The target was a ribbon-helix-helix domain-containing protein from Alphaproteobacteria, possibly a single domain of it: MQSKLISRNVTVNGRRTSLRLENATWDALDQICECEKISVHELCSMIEGVRFGSSRTSTVRAFIVTYFRLAANRGEIEGGTANKALTAFMAN

The starting design was an antibody Fv: VH: EVQLVQSGAEVKKPGASVKVSCKASGYTFTEVDIYWVRQAPGQGLEWIGEIDPEDGGTNFNEKFKSRATLTVDTSTSTAYLELSSLRSEDTAVYYCARERSLAYWGQGTLVTVSS VL: DIQMTQSPSSLSASVGDRVTITCKASQNIYILFAWFQQKPGKAPKGLIRSASVLLSGVPSRFSGSGSGTDFTLTISSLQPEDFATYYCQQHRYSTITFGQGTKVEIK

Predicted starting complex, target first:
Amino acid sequence: MQSKLISRNVTVNGRRTSLRLENATWDALDQICECEKISVHELCSMIEGVRFGSSRTSTVRAFIVTYFRLAANRGEIEGGTANKALTAFMAN
Amino acid sequence: EVQLVQSGAEVKKPGASVKVSCKASGYTFTEVDIYWVRQAPGQGLEWIGEIDPEDGGTNFNEKFKSRATLTVDTSTSTAYLELSSLRSEDTAVYYCARERSLAYWGQGTLVTVSS
Amino acid sequence: DIQMTQSPSSLSASVGDRVTITCKASQNIYILFAWFQQKPGKAPKGLIRSASVLLSGVPSRFSGSGSGTDFTLTISSLQPEDFATYYCQQHRYSTITFGQGTKVEIK
């Protein structure tokens, strides 16, 4: 089952804006916020500060992938994860 | 290529208003915020505010909030700064720029306020 | 507001010299930081975004480094056209602030 886009309001550098992301993408962003002990508003503001030549949603997704790739590199990725990931992707 | 072309120099008396335009080209105008910065003669750079062309939302340096108005006309890809109740210390070159890192700048508009 | 302090305020150097300009933020701004060049009578020109990313059309003799509170602009071999004032800028929070500028004069 493919995830729908979910709209949430975030404050980016003092101004409210709407961001549309898949549920799994929101979950990942929220997880980063919890790990880093910052609000989603602050994280989105920092991502906006490095955005260049791409849409806000494209930049946010790229940041999330970069973050988790760095985290995974510290804790060795084991075989079999692709099957689990496909199963989780289809359930969304 | 990205271009920001501003309106010509202005001479104003104290108490008047000025409206500076910034016409954008070479990109999708509504995707990127426009920033306004000024520079008084012999001084550094001072941020005035920003506008999102998509929804008209603004954010201001508190110093200017009561006197500055930012607007856009998406049909002409043009942003506007209006500064009211002008004082001699508002004499400066006014710039538009785009993106939060201010990578691209207009050529500047000299506004002179003198009696 | 975050205060940005540049050092030095001015300098004189010869063509071919390595020039270093520093900028300090009053609090952590991560890499939400940029460098600009302004020649007399001209608009500022972007040099570096995100502390270290060279903008298109900027000569490779320019480089930026740093994160957090301490940032450096380096010109590896100064050229006559590099006579200008250099500004740093932070954009972490809802406000944007600039350093006071560093004037570079060519001997």
């Amino acid at each position: 089952m493919q995830s729908k886009l979910i709209s949430r309001n975030v404050t980016v550098n003092g101004r409210r804006t709407s961001l549309r992301l898949e549920n799994a993408t929101w979950d990942a962003l929220d997880q980063i916020c919890e790990c880093e002990k910052i609000s989603v508003h602050e994280l989105c503001s920092m991502i906006e500060g490095v955005r260049f030549g791409s849409s806000r949603t494209s930049t946010v997704r790229a940041f999330i992938v970069t973050y988790f790739r760095l985290a995974a590199n510290r804790g060795e990725i084991e075989g079999g994860t692709a099957n689990k990931a496909l199963t989780a992707f289809m359930a969304n | 290529e990205v271009q920001l072309v501003q309106s010509g120099a202005e001479v104003k008396k104290p108490g008047a208003s000025v409206k500076v335009s910034c016409k954008a080209s070479g990109y999708t105008f509504t995707e990127v915020d426009i920033y306004w910065v000024r520079q008084a003669p012999g001084q550094g750079l001072e941020w005035i505010g920003e506008i999102d062309p998509e929804d008209g939302g603004t954010n201001f340096n508190e110093k200017f909030k009561s006197r500055a108005t930012l607007t856009v006309d998406t049909s002409t890809s043009t942003a506007y700064l209006e500064l009211s109740s002008l004082r001699s210390e508002d004499t400066a070159v006014y710039y538009c720029a785009r993106e939060r890192s201010l990578a691209y700048w207009g050529q500047g508009t000299l506004v002179t306020v003198s009696s | 507001d975050i205060q940005m302090t540049q050092s030095p305020s001015s300098l004189s150097a010869s063509v071919g010299d390595r020039v270093t300009i520093t900028c300090k933020a009053s609090q952590n701004i991560y890499i939400l930081f940029a460098w600009f060049q302004q020649k007399p009578g001209k608009a500022p020109k972007g040099l570096i975004r995100s502390a270290s990313v060279l903008l298109s059309g900027v000569p490779s003799r320019f480089s930026g480094s740093g994160s957090g509170t301490d940032f450096t602009l380096t010109i590896s071999s100064l050229q006559p056209e590099d006579f200008a004032t250099y500004y740093c800028q932070q954009h972490r929070y809802s406000t944007i602030t600039f350093g006071q500028g560093t004037k570079v004069e060519i001997k």

The site comprised a strand and adjoining loop at Asn13–Thr17 and a helix and loop region spanning roughly Met46–Arg56. Antibody residues are prefixed VH or VL and numbered sequentially along each chain; unprefixed residues belong to the target. Initially, VH Asp33, VH Asp52 and VH Asp55 formed salt bridges with Arg15, while VL Tyr30, VL Ile31 and VL Leu32 lay against Met46, Gly49 and Val50. Both chains surrounded Phe52. All structures were computed, and changes in binding reflect a model's assessment of each predicted interface, not measurements.

## Candidate 1

Changing VH arginine 100 to histidine and VL leucine 55 to methionine weakened the modelled interaction. VH His100 hydrogen-bonded to Asn13, where the arginine had packed, and VL Met55 stayed against Phe52. Elsewhere, VH Asp52 lost its salt bridge with Arg15, which may have outweighed the new bond. The starting design remained the baseline.

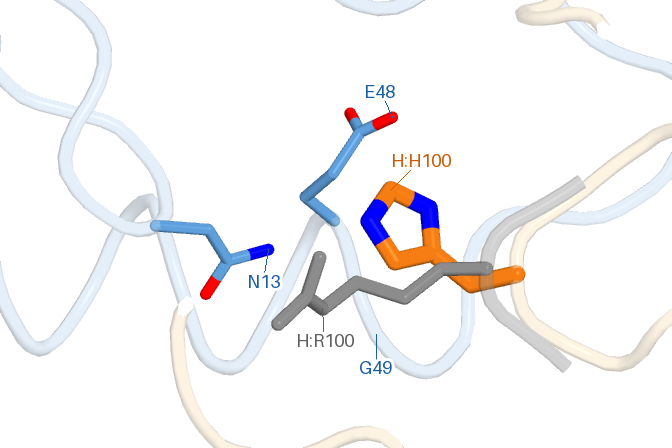
VH arginine 100 to histidine, with the old side chain in gray, the new one in orange and target Asn13, Glu48 and Gly49 in blue. These views use one predicted model apiece and draw its polar contacts as dashes; the description keeps to bonds found in a majority of the models.

## Candidate 2

With VH glutamate 31 to aspartate, the modelled interaction was essentially unchanged. The glutamate had only grazed Arg51; the shorter residue made a backbone hydrogen bond to it and rested on Ser55. VH Asp33 gained salt bridges with Arg51 and Arg56, and VH Asp52 with Arg56. VL Ile31, however, left Val50, possibly offsetting these gains. The edit was not adopted.

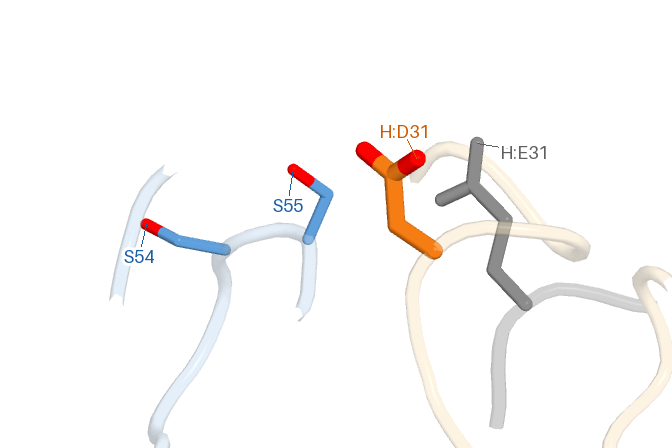
VH glutamate 31 to aspartate, with target Ser54 and Ser55.

## Candidate 3

VH glycine 57 to asparagine, combined with VL arginine 49 to lysine, gave a weaker modelled interaction. VH Asn57 reached the backbone of Arg16, and VL Lys49 preserved contact with Phe52. The surroundings of Arg15 changed: VH Glu50 and VH Asn59 packed against it, but VH Asp52 lost its salt bridge and the like-charged VH Arg100 came close. Poorer charge pairing was a plausible cause, and both edits were dropped.

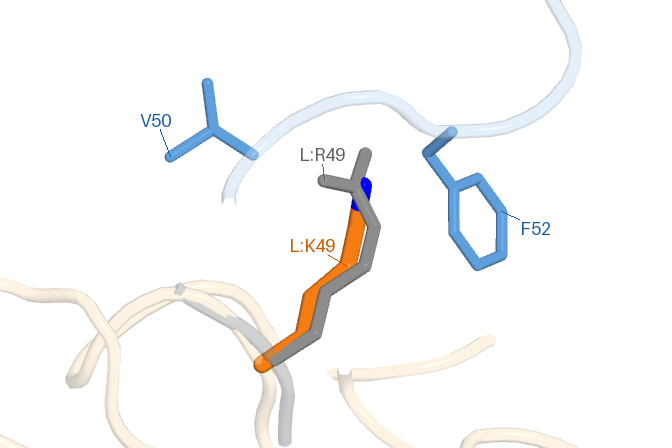
VL arginine 49 to lysine, with target Val50 and Phe52.

## Candidate 4

The edits VL leucine 32 to phenylalanine and VL arginine 49 to proline together weakened the modelled interaction. VL Phe32 retained Met46 and Gly49 and took over Val50 from VL Ile31. VH Asp33 again paired with Arg51 and Arg56. VL Pro49, however, could not reach Phe52, and proline also constrains the backbone. Either effect might have cancelled the gains. The baseline stood.

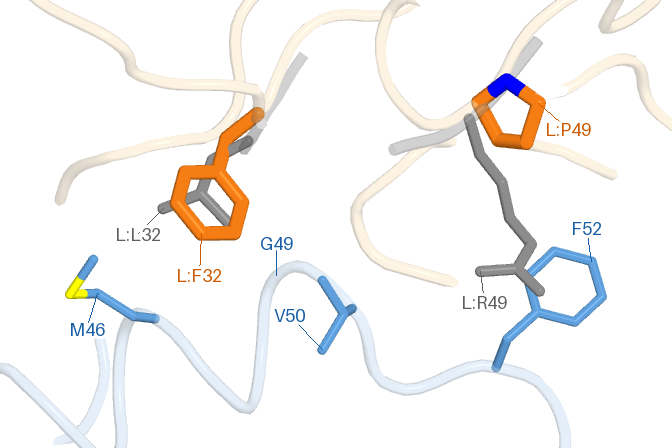
VL leucine 32 to phenylalanine and VL arginine 49 to proline, with target Met46, Gly49, Val50 and Phe52.

## Candidate 5

Pairing VL leucine 55 to methionine with VL arginine 92 to serine left the modelled interaction weaker. The methionine maintained packing against Phe52, whereas the short, neutral serine gave up a salt bridge with Glu42 and only brushed Asn13. Neither edit was tested alone, so the cost could not be assigned, and neither was kept.

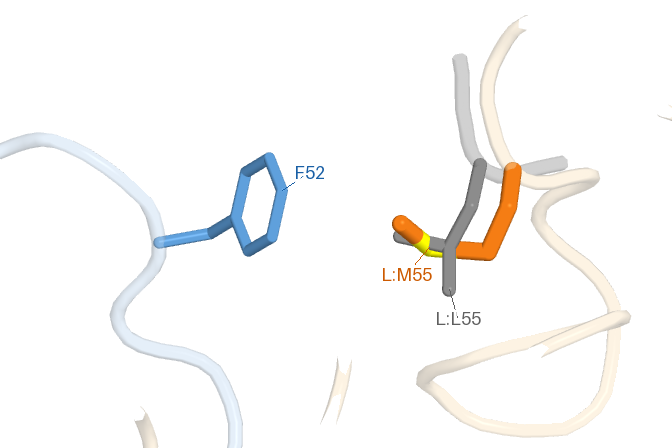
VL leucine 55 to methionine, with target Phe52.

## Candidate 6

After VL leucine 32 to arginine and VL serine 94 to leucine, the modelled interaction was much weaker. The complex could not be placed reliably, leaving the new contacts unknown. VL Leu32 had covered Met46 and Gly49, a nonpolar surface probably ill suited to a charge, although added bulk near Asn13 and Gly14 could also have contributed. The pair was discarded.

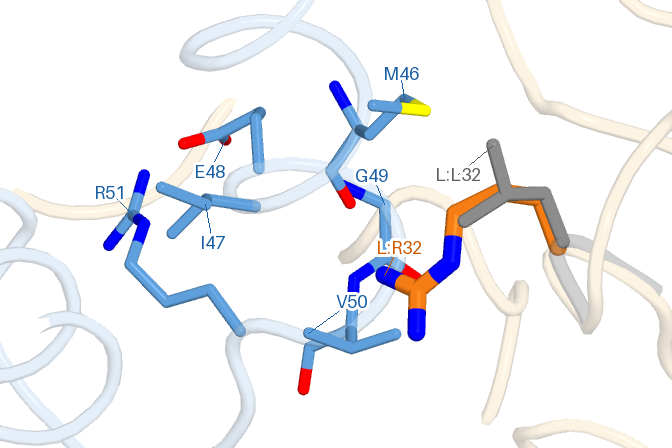
VL leucine 32 to arginine, superimposed on the baseline pose, with target Met46 through Arg51.

## Candidate 7

VH aspartate 55 to glutamate and VH tyrosine 104 to methionine made no appreciable difference to the modelled interaction. The longer acid exchanged a salt bridge with Arg15 for a hydrogen bond to Thr17, and the methionine lost the tyrosine's contact with Phe52. Both original contacts thus appeared dispensable in this combination. The baseline was retained.

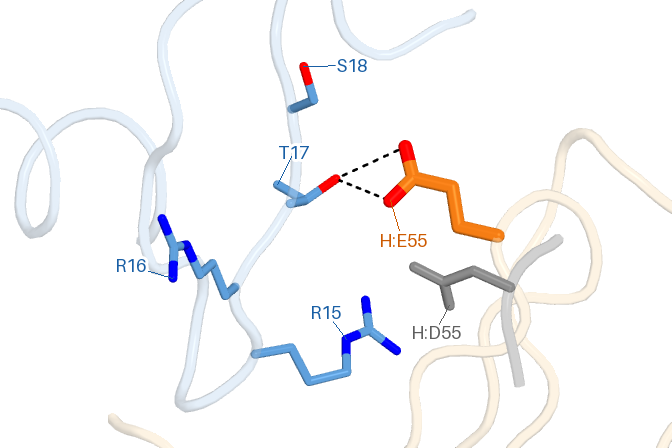
VH aspartate 55 to glutamate, with target Arg15, Arg16, Thr17 and Ser18.

## Candidate 8

Introducing VH glutamate 50 to lysine and VH asparagine 59 to lysine sharply weakened the modelled interaction. No dependable binding geometry emerged. Previously, VH Glu50 had lightly touched Asn13 and VH Asn59 had hydrogen-bonded to its backbone. Removing an acid and adding two positive charges near Arg15 probably caused repulsion. Neither edit went forward.

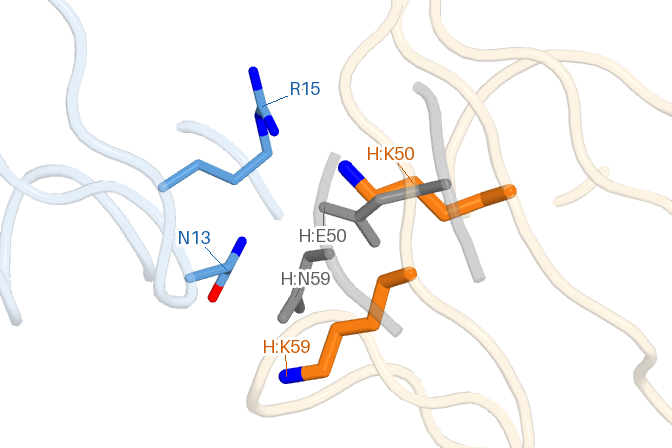
VH glutamate 50 to lysine and VH asparagine 59 to lysine, with target Asn13 and Arg15.

## Candidate 9

VH threonine 58 to asparagine left the modelled interaction about level. Both small polar residues made only glancing contact with Arg15, consistent with a peripheral position. The threonine was kept.

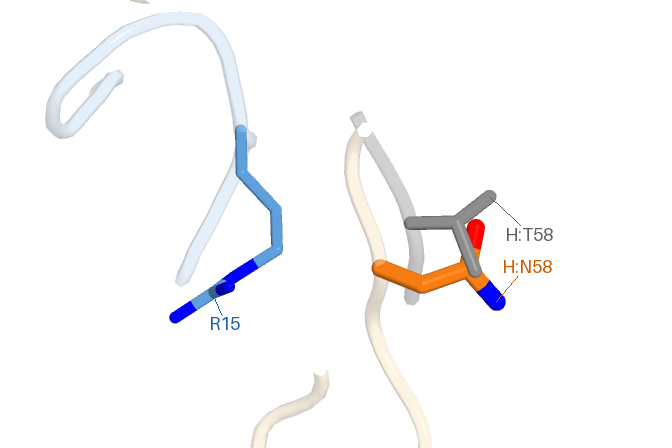
VH threonine 58 to asparagine, with target Arg15.

## Candidate 10

With VL arginine 92 to lysine, the modelled interaction held steady. The salt bridge with Glu42 disappeared, while neighbouring VL Tyr93 gained a backbone hydrogen bond to Asn13. The bridge therefore seemed replaceable, suggesting that its loss alone might not explain candidate 5. The baseline did not change.

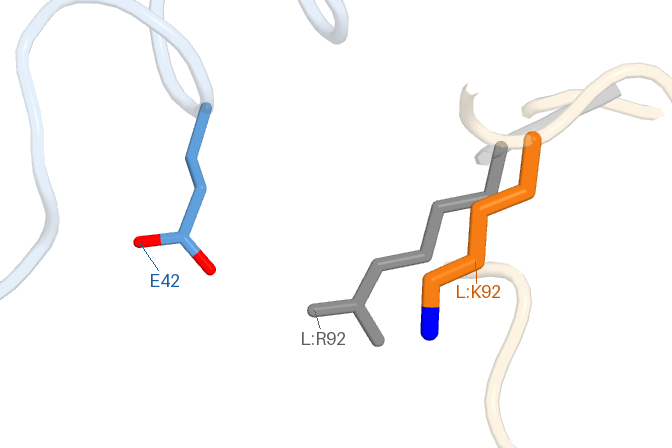
VL arginine 92 to lysine, with target Glu42.

## Candidate 11

Combining VH glutamate 31 to aspartate with VL leucine 32 to phenylalanine strengthened the modelled interaction. VH Asp31 again engaged Arg51 and Ser55, VH Val32 settled against Gly53, and VH Asp33 bridged to Arg51 and Arg56. VL Ile31 left Val50, as in candidate 2, but the broad ring of VL Phe32 now covered it along with Met46 and Gly49.

Because the aspartate alone had been neutral, the phenylalanine probably supplied the difference, alone or in cooperation with it. This also pointed to the proline as the likely liability in candidate 4. Both edits entered the new baseline.

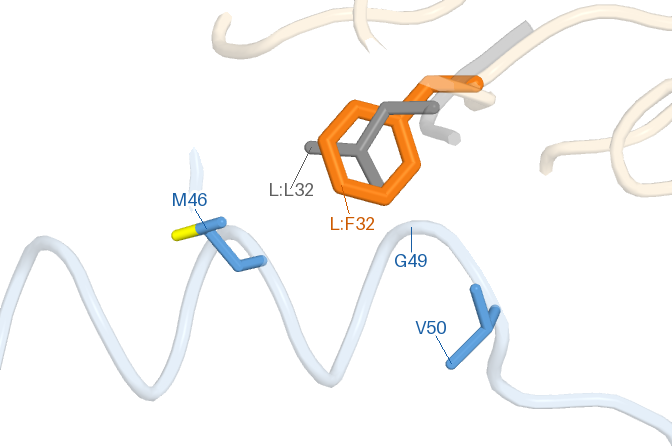
VL leucine 32 to phenylalanine, with target Met46, Gly49 and Val50.

## Candidate 12

VL arginine 49 to glycine made the modelled interaction far weaker. Removing this framework side chain abolished its contact with Phe52; VL Leu55 also lost Phe52, and VL Phe32 lost Val50. The arginine, which can lie flat against an aromatic ring, thus appeared to support the neighbouring packing as well. It stayed in the baseline.

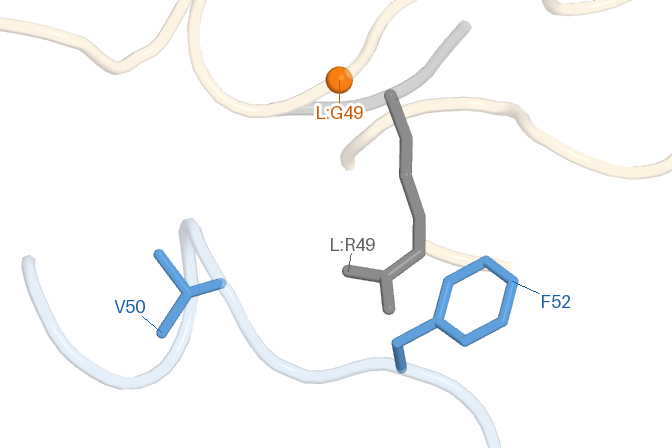
VL arginine 49 to glycine, with target Val50 and Phe52.

## Candidate 13

For VL arginine 49 to tyrosine with VL leucine 55 to histidine, the modelled interaction weakened markedly. Both new rings still packed against Phe52, so the contacts did not explain the decline. Merely touching Phe52 was apparently insufficient, and the edits were set aside.

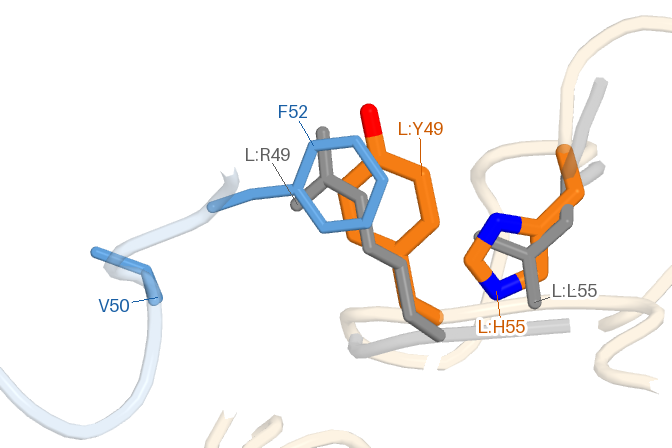
VL arginine 49 to tyrosine and VL leucine 55 to histidine, with target Val50 and Phe52.

## Candidate 14

VL arginine 49 to tyrosine, this time with VL serine 50 to tyrosine, produced a much weaker modelled interaction. The arrangement of the complex was too uncertain to assign contacts. The arginine had rested on Phe52 and the serine had just reached Val50, so two adjacent rings may have crowded this region. The baseline was unchanged.

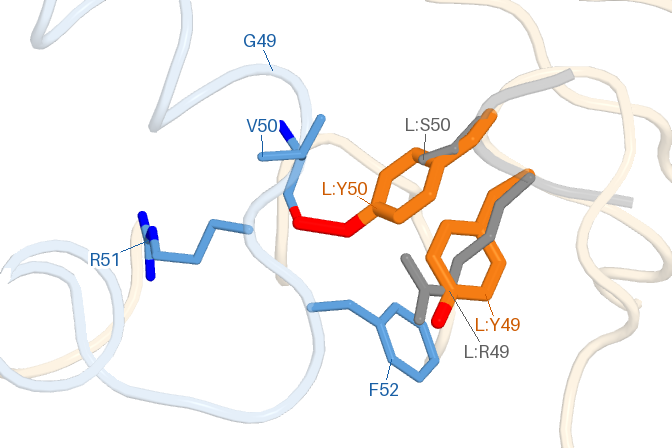
VL arginine 49 to tyrosine and VL serine 50 to tyrosine, with target Gly49, Val50, Arg51 and Phe52.

## Candidate 15

Changing VH aspartate 31 to lysine and VH glycine 57 to aspartate weakened the modelled interaction. VH Lys31 kept the backbone hydrogen bond to Arg51 but lost Ser55, and brought positive charge to an arginine-rich region. VH Asp57 packed against Arg15, whose salt bridges shifted from VH Asp52 and VH Asp55 to VH Asp33 and VH Glu50. As in candidate 3, replacing the glycine accompanied a rearrangement around Arg15, though its role was not isolated. Both edits were dropped.

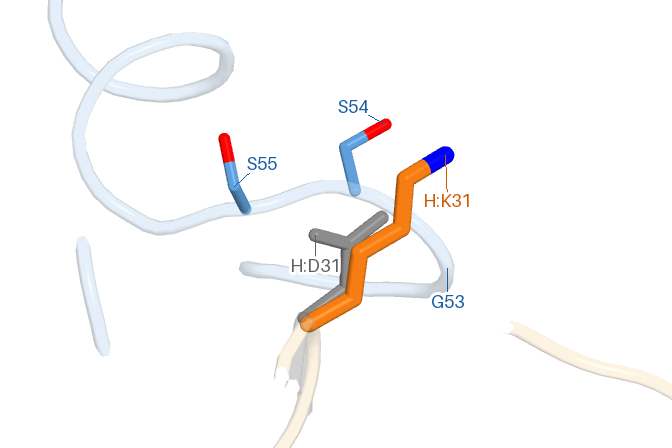
VH aspartate 31 to lysine, with target Gly53, Ser54 and Ser55.

## Candidate 16

VH arginine 98 to leucine had little effect on the modelled interaction. The arginine's marginal contact with Gly53 vanished, as did that residue's packing against VH Val32, suggesting that neither contributed much. The edit was not retained.

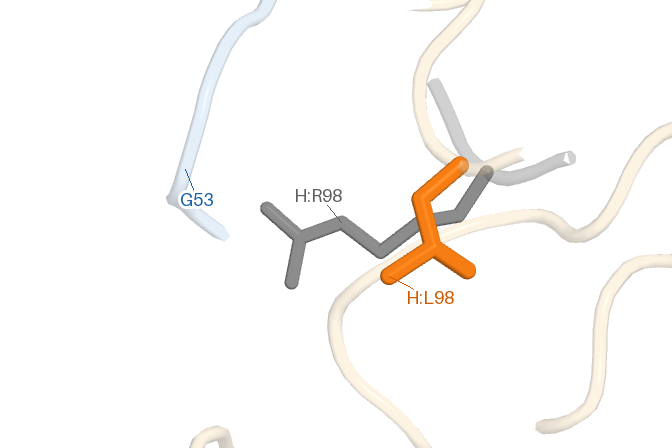
VH arginine 98 to leucine, with target Gly53.

## Candidate 17

On changing VH glutamate 99 to aspartate, the modelled interaction became stronger. Both residues packed against Phe52 and hydrogen-bonded to the backbone of Gly53, so the contacts offered no direct explanation. The shorter acid may have held that bond with less conformational freedom to lose. The edit was adopted.

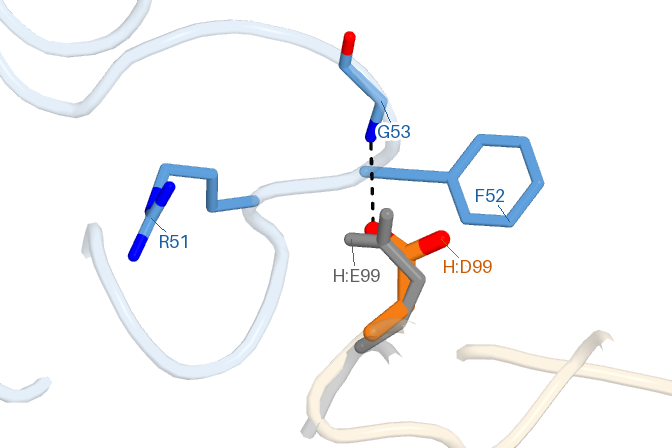
VH glutamate 99 to aspartate, with target Arg51, Phe52 and Gly53.

## Final design and target preferences

Candidate 17 was the best overall, carrying VH Asp31, VH Asp99 and VL Phe32. Its modelled interaction was much stronger than the starting design's, although the interface was predicted with only moderate confidence.

Its sequence was: VH: EVQLVQSGAEVKKPGASVKVSCKASGYTFTDVDIYWVRQAPGQGLEWIGEIDPEDGGTNFNEKFKSRATLTVDTSTSTAYLELSSLRSEDTAVYYCARDRSLAYWGQGTLVTVSS VL: DIQMTQSPSSLSASVGDRVTITCKASQNIYIFFAWFQQKPGKAPKGLIRSASVLLSGVPSRFSGSGSGTDFTLTISSLQPEDFATYYCQQHRYSTITFGQGTKVEIK

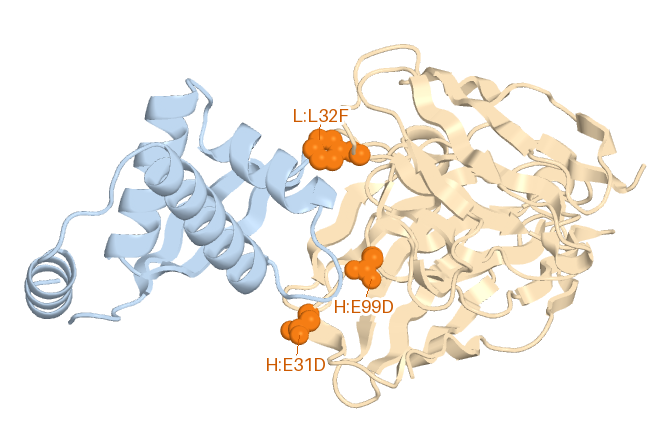
The final complex, with the target in pale blue, the antibody in pale orange and side chains differing from the start as orange spheres.

The predictions favored an acidic VH surface, with VH Asp33, VH Asp52 and VH Asp55 facing Arg15, Arg51 and Arg56. They preferred a short acid at VH 99 beside the Gly53 backbone, and aspartate at VH 31 in combination with an aromatic ring at VL 32 covering Met46, Gly49 and Val50. Around Phe52, they favored retaining VL Arg49 and VL Leu55: every candidate altering either had a weaker modelled interaction, though only the glycine at VL 49 was tested alone. VH 58, VH 98 and VL 92 each tolerated a substitution.

On the evidence of paired edits, the predictions disfavored lysines near the target's arginines, replacement of VH Gly57, a charge at VL 32 and bulky rings at VL 49 and VL 50.